# Side-chain replacements in a minibinder against a Rhizobium/Agrobacterium endonuclease

The target is an endonuclease protein from the Rhizobium/Agrobacterium group.

Target sequence: MTGFVYMMSDKPRGVIYTGVTSDLHGRIWEHRNEIHKGFTQKYRAKNLVWFENHPNIVLAIQREKSLKRYMREWKIKLIEELNPTWIDLYERIDEIENVYRPHPNTREWNDYN

Starting binder sequence: PTYEEILERLRRLARTALERAPGSEKVREAYELVQSAEADAPSLLEAIMAFAAVISDEFEDDDDMKDSLIDIMIDVVRAAR

All structures and changes in binding described here are computational predictions rather than measurements.

## A to M at position 53 and E to K at position 60

In the starting binder, the initial reference, A53 in helix 3 rests against target M1, while loop residue E60 hydrogen-bonds to target Y17 and forms a salt bridge with target R27. Replacing both is predicted to hurt binding. No reliable bound structure emerges. Lysine may repel target R27, or methionine may crowd its site, but the effects cannot be separated.

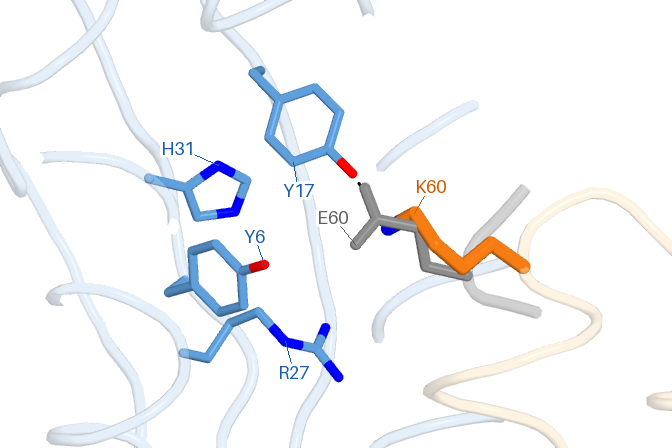
E to K at position 60 near target Y6, Y17, R27 and H31, with the old side chain gray, the new one orange and target residues blue. Here and below, any dashes link polar atoms that lie close in one sampled model; some don't hold up in repeat predictions, and the text doesn't count them.

## A to T at position 53 and D to T at position 63

Binder A53 touches target M1, whereas D63 in helix 4 has no consistent partner. Introduced together, the threonines give a lower predicted affinity. The complex cannot be modeled with confidence, so the cause is uncertain, although β-branched threonine generally suits helices poorly.

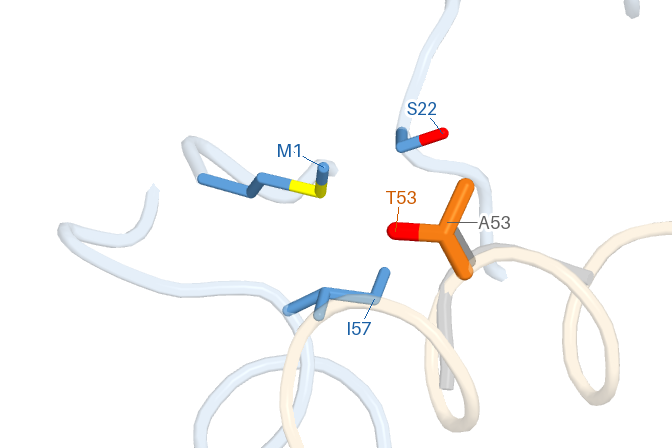
A to T at position 53, with target M1, S22 and I57.

## M to F at position 49 and M to I at position 73

Binder M49 in helix 3 lies against target N56, and M73 in helix 4 against target V58 and W109. Modeling suggests that, with both replaced, the binder loses much of its affinity. Its placement becomes uncertain. A rigid ring or branched side chain may fit poorly where flexible methionine adapts, though neither can be singled out.

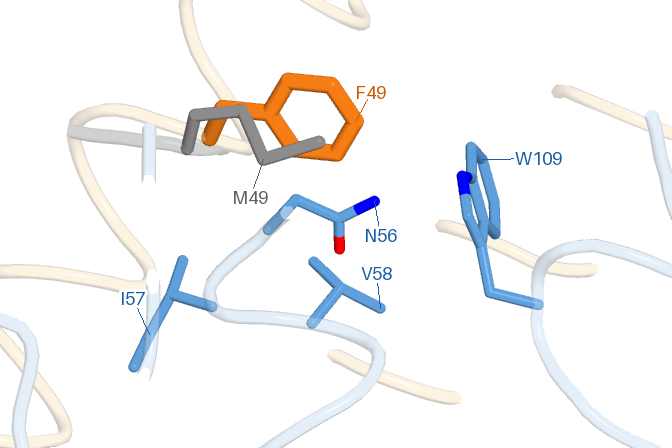
M to F at position 49, with target N56, I57, V58 and W109.

## D to E at position 67 and M to L at position 73

On binder helix 4, D67 forms a salt bridge with target K65, and M73 meets target V58 and W109. The doubly replaced variant is assessed here, and its predicted binding is far weaker than that of the reference. No dependable structure shows why. Since charge and hydrophobic character are preserved, side-chain length or shape probably matters.

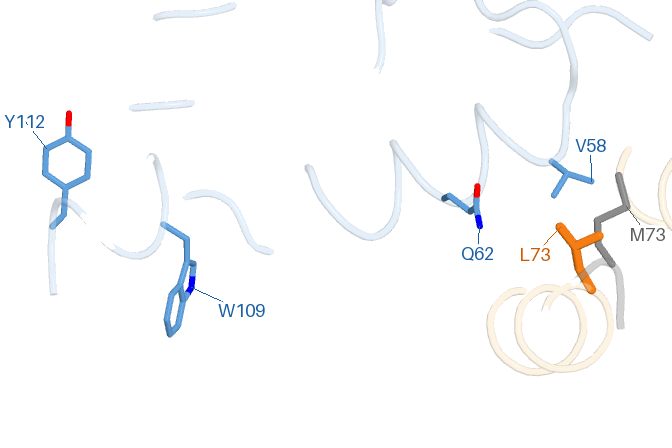
M to L at position 73, with target V58, Q62, W109 and Y112.

## A to S at position 53 and E to A at position 60

Binder A53 contacts target M1, and E60 bonds with target Y17 and R27. It would seem that serine and alanine leave predicted affinity about where it was, and neither is kept. Binder S53 still touches target M1 and adds a hydrogen bond to target S22, while A60 only grazes target Y17 and K68. The gain may offset the losses, or the glutamate's bonds may be worth little.

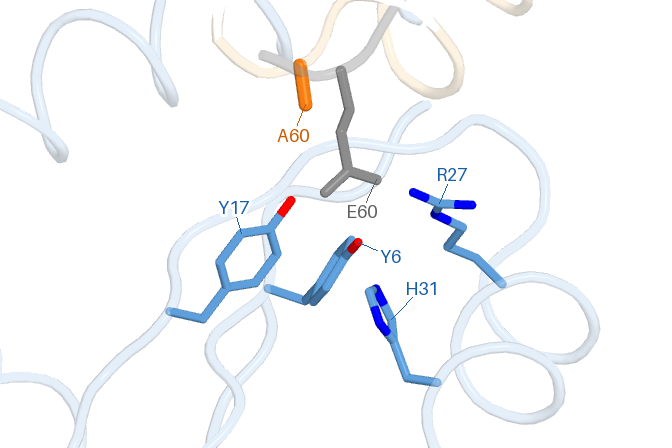
E to A at position 60, with target Y6, Y17, R27 and H31.

## I to E at position 74

Binder I74 in helix 4 makes only glancing contact with target W109. Consider glutamate in its place: it is predicted to help binding, and this variant becomes the reference. E74 settles against target W109, plausibly because its longer, unbranched stem reaches the ring while the carboxylate stays solvated.

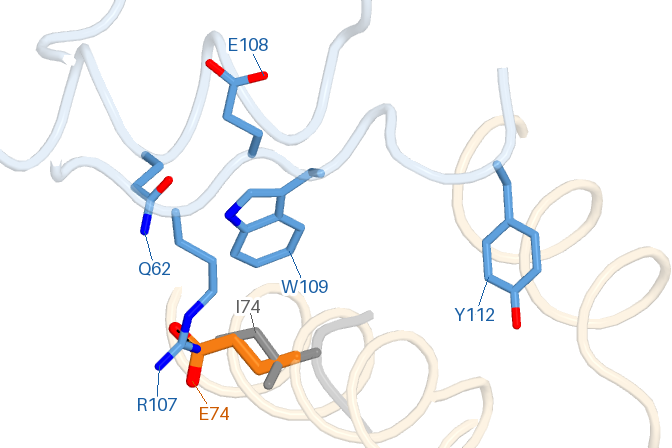
I to E at position 74, with target Q62, R107, E108, W109 and Y112.

## M to L at position 73

Binder M73 spans target V58 and W109. Introduced alone into the reference, leucine gives a reduced predicted affinity. L73 keeps target V58 but loses W109, suggesting that methionine's reach matters. Elsewhere, binder A52 parts from target I57, and new hydrogen bonds from binder D57 to target S22 and R27, and from binder D61 to target Y17, apparently do not compensate.

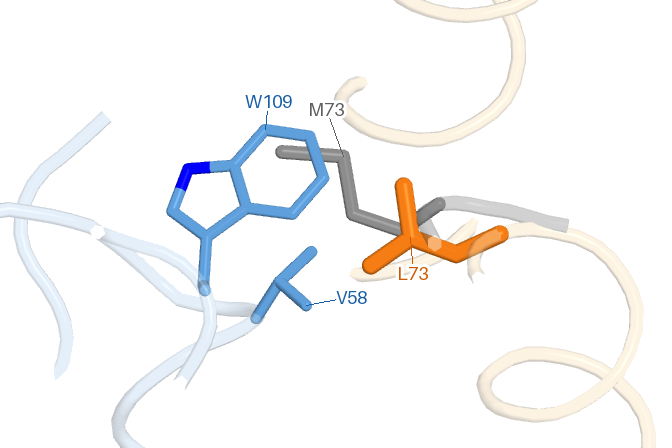
M to L at position 73, with target V58 and W109.

## E to R at position 29 and D to G at position 67

Binder E29 in helix 2 makes no lasting target contact, while D67 pairs with target K65. Modeling suggests that the binder loses affinity upon these replacements. Neither new residue engages the target. The lost salt bridge and glycine's tendency to loosen helices are likely causes, although arginine may contribute.

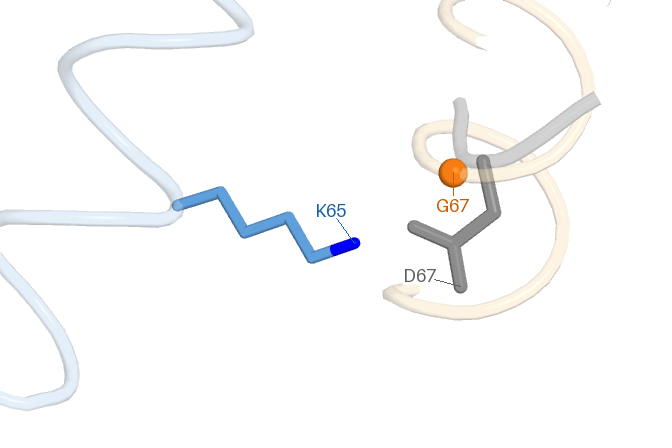
D to G at position 67, with target K65.

## A to W at position 80 and R to Y at position 81

At the binder's C terminus, A80 ends helix 4 without a steady partner, and R81 brushes target E108. For the variant with both aromatic replacements, predicted binding is far weaker than that of the reference. The bound arrangement is too uncertain to explain this; added bulk and lost charge are both candidates.

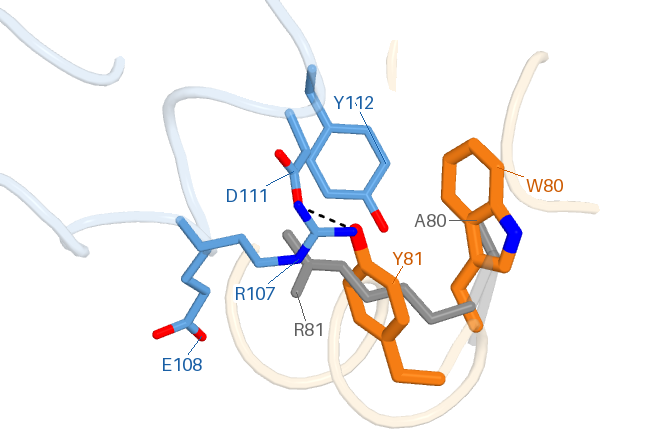
A to W at position 80 and R to Y at position 81, with target R107, E108, D111 and Y112.

## L to I at position 69

Binder L69 in helix 4 scarcely reaches target I61. It would seem that isoleucine leaves predicted affinity higher, and it joins E74 in the reference. Its own contact remains marginal, but binder S56 now meets target I57, and binder D57 gains a hydrogen bond to target S22. The benefit may be indirect, through a changed seating of helix 3.

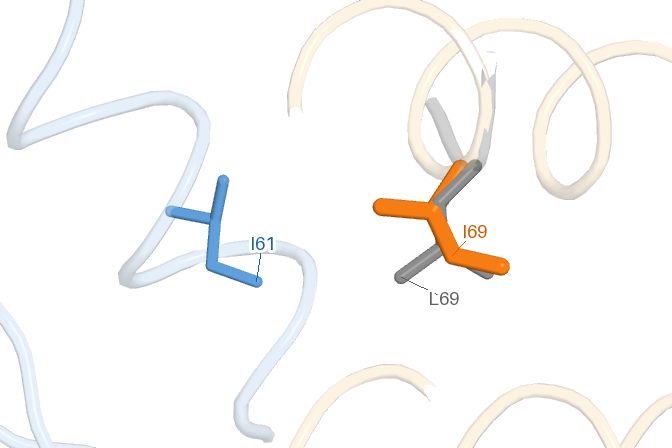
L to I at position 69, with target I61.

## S to L at position 56 and M to L at position 73

Binder S56 in helix 3 nestles against target V20, T21 and I57, and M73 against target V58 and W109. Consider leucine at both positions: it is predicted to hurt binding. L56 adds target I61, but L73 again loses target W109. Binder A52 also leaves target I57, and binder D57 loses its hydrogen bond to target T21. Because L73 is unfavorable alone, the part played by L56 is unclear.

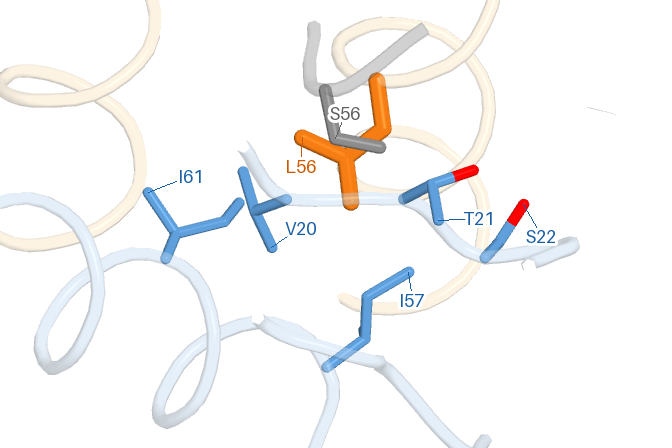
S to L at position 56, with target V20, T21, S22, I57 and I61.

## S to M at position 56 and D to E at position 61

Binder S56 contacts target V20, T21 and I57, while loop residue D61 skims target Y17. Introduced together, methionine and glutamate give a severely compromised predicted affinity. M56 adds target I61 and a backbone hydrogen bond to target R27, and E61 lightly touches target Y17 and K68. Binder D63 and K66 gain contacts with target K65.

However, binder A52, A53 and D57 lose their respective interactions with target I57, M1 and T21. The resemblance to the L56 variant suggests that bulk at position 56 displaces helix 3, although neither variant isolates that effect.

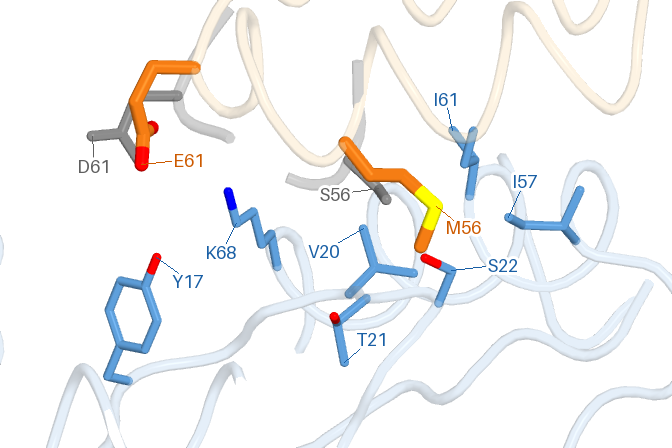
S to M at position 56 and D to E at position 61, with target Y17, V20, T21, I57, I61 and K68.

## D to E at position 67 and I to V at position 70

In binder helix 4, D67 pairs with target K65, and I70 lies against target I61 and Q62. Modeling suggests that these conservative replacements cost the binder affinity. Both new residues keep the same partners, so the contacts do not explain the loss. Valine may fill the space less fully, or glutamate may be costlier to hold in place.

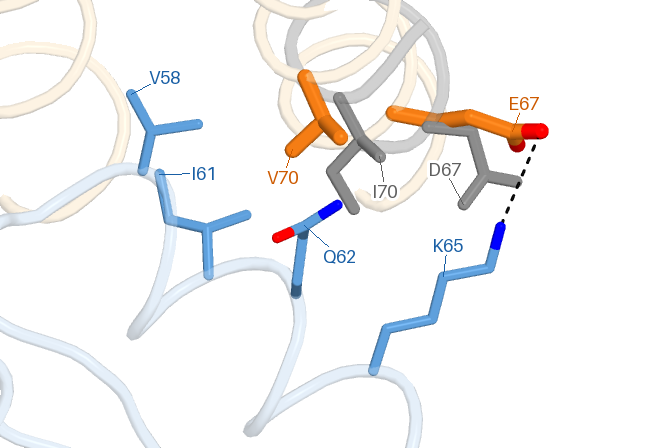
D to E at position 67 and I to V at position 70, with target V58, I61, Q62 and K65.

## S to A at position 56 and E to P at position 60

Binder S56 touches target V20, T21 and I57, while E60 hydrogen-bonds to target Y6 and Y17 and pairs with target R27. The variant with alanine and proline is assessed here, and its predicted binding is stronger than that of the reference. Both replacements are carried forward.

A56 keeps target V20 and I57 and trades T21 for I61, a hydrophobic setting suited to a methyl group. P60 gives up the glutamate's bonds and only grazes target R27 and K68. Alanine may avoid burying a hydroxyl, and proline may stiffen the loop, but the credit cannot be divided.

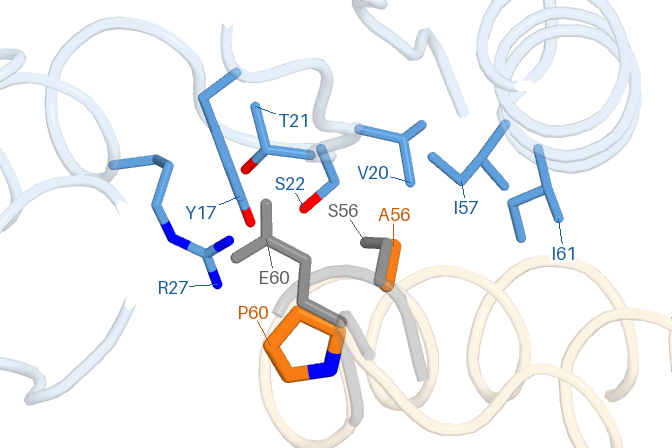
S to A at position 56 and E to P at position 60, with target Y17, V20, T21, R27, I57 and I61.

## F to L at position 59

Binder loop residue F59 has no persistent contact with the target. It would seem that leucine leaves predicted affinity essentially unchanged, and the reference stands. L59 also stays clear of the target, which probably explains the tolerance.

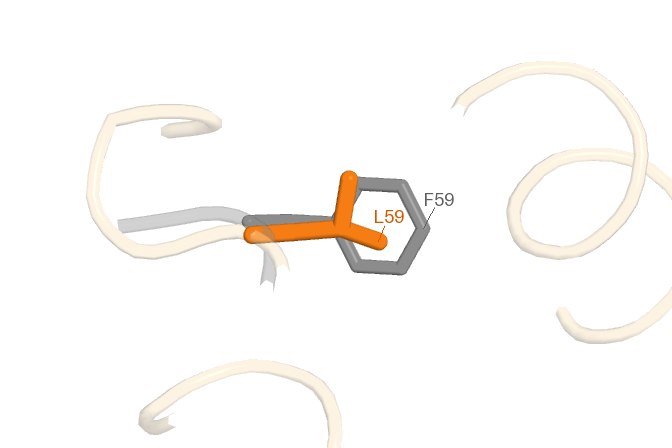
F to L at position 59, with no target residue near enough to be drawn.

## D to L at position 71

Binder D71 lies in helix 4 without a regular target partner. Consider leucine here: it is predicted to make no appreciable difference to binding, and is not retained. L71 finds no partner either, so its hydrophobic surface presumably goes unused.

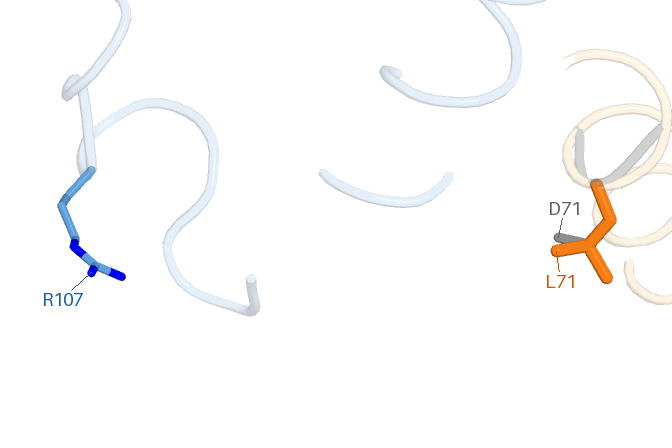
D to L at position 71, with target R107.

## L to Y at position 45

Binder L45 in helix 3 leans on target Y112. Introduced into the binder, tyrosine gives a conserved predicted affinity, so leucine stays. Y45 keeps the contact and hydrogen-bonds to the backbone of target Y112 and to target N113, while binder M49 gains target V58. Bonds at the target's chain end may do little more than replace bonds to water.

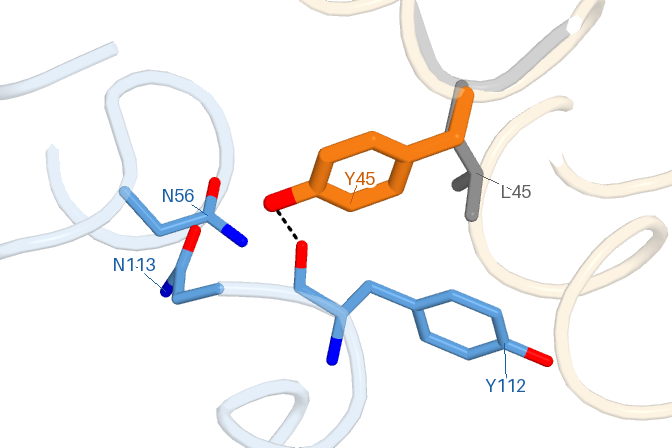
L to Y at position 45, with target N56, Y112 and N113.

## D to L at position 57 and I to E at position 70

Binder D57 in helix 3 hydrogen-bonds to target T21, S22 and R27, and I70 rests on target I61 and Q62. Modeling suggests that, upon replacing both, the binder suffers a large loss of affinity. L57 retains only the backbone bond to target R27, while E70 keeps its neighbors and adds a salt bridge to target K65. Binder A53 gains a backbone bond to target S22, and binder A56 exchanges target V20 for T21. The lost aspartate bonds, a charge beside hydrophobic target I61, or both probably outweigh the gains.

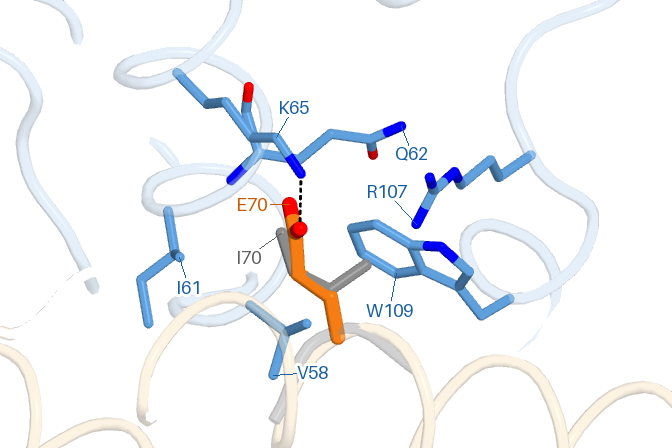
I to E at position 70, with target V58, I61, Q62, K65, R107 and W109.

## The resulting design and what the predictions favor

The best design carries S to A at position 56, E to P at position 60, L to I at position 69 and I to E at position 74. Its interface is confidently modeled, and its predicted binding is far better than that of the starting binder.

Final binder sequence: PTYEEILERLRRLARTALERAPGSEKVREAYELVQSAEADAPSLLEAIMAFAAVIADEFPDDDDMKDSIIDIMEDVVRAAR

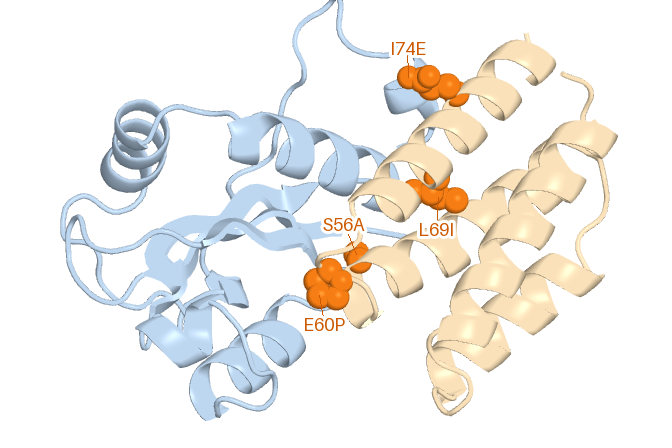
The whole final complex, with the target pale blue, the binder pale orange and side chains that differ from the start as orange spheres.

The predictions favor an interface carried by binder helices 3 and 4. On helix 3, they favor small side chains at positions 52, 53 and 56, facing target M1, V20, I57 and I61, and an aspartate at 57 to bond with target T21 and S22. Binder L45 and M49 extend this surface to target Y112 and N56. The following loop can do without its salt bridge, at least when P60 accompanies A56.

On helix 4, they favor K66 and D67 opposite target E64 and K65, isoleucine at 69 and 70 near target I61, and M73, E74 and V77 around target W109, with methionine also reaching target V58 and Y112. They argue against leucine at 73 and, on the less direct evidence of paired replacements, against bulk at 56, leucine at 57, lysine at 60, departures from D67 and I70, and aromatics at 49 or the C terminus. The replacements tried at 45, 59 and 71 offer no predicted advantage, and added contacts alone are a poor guide to a better design.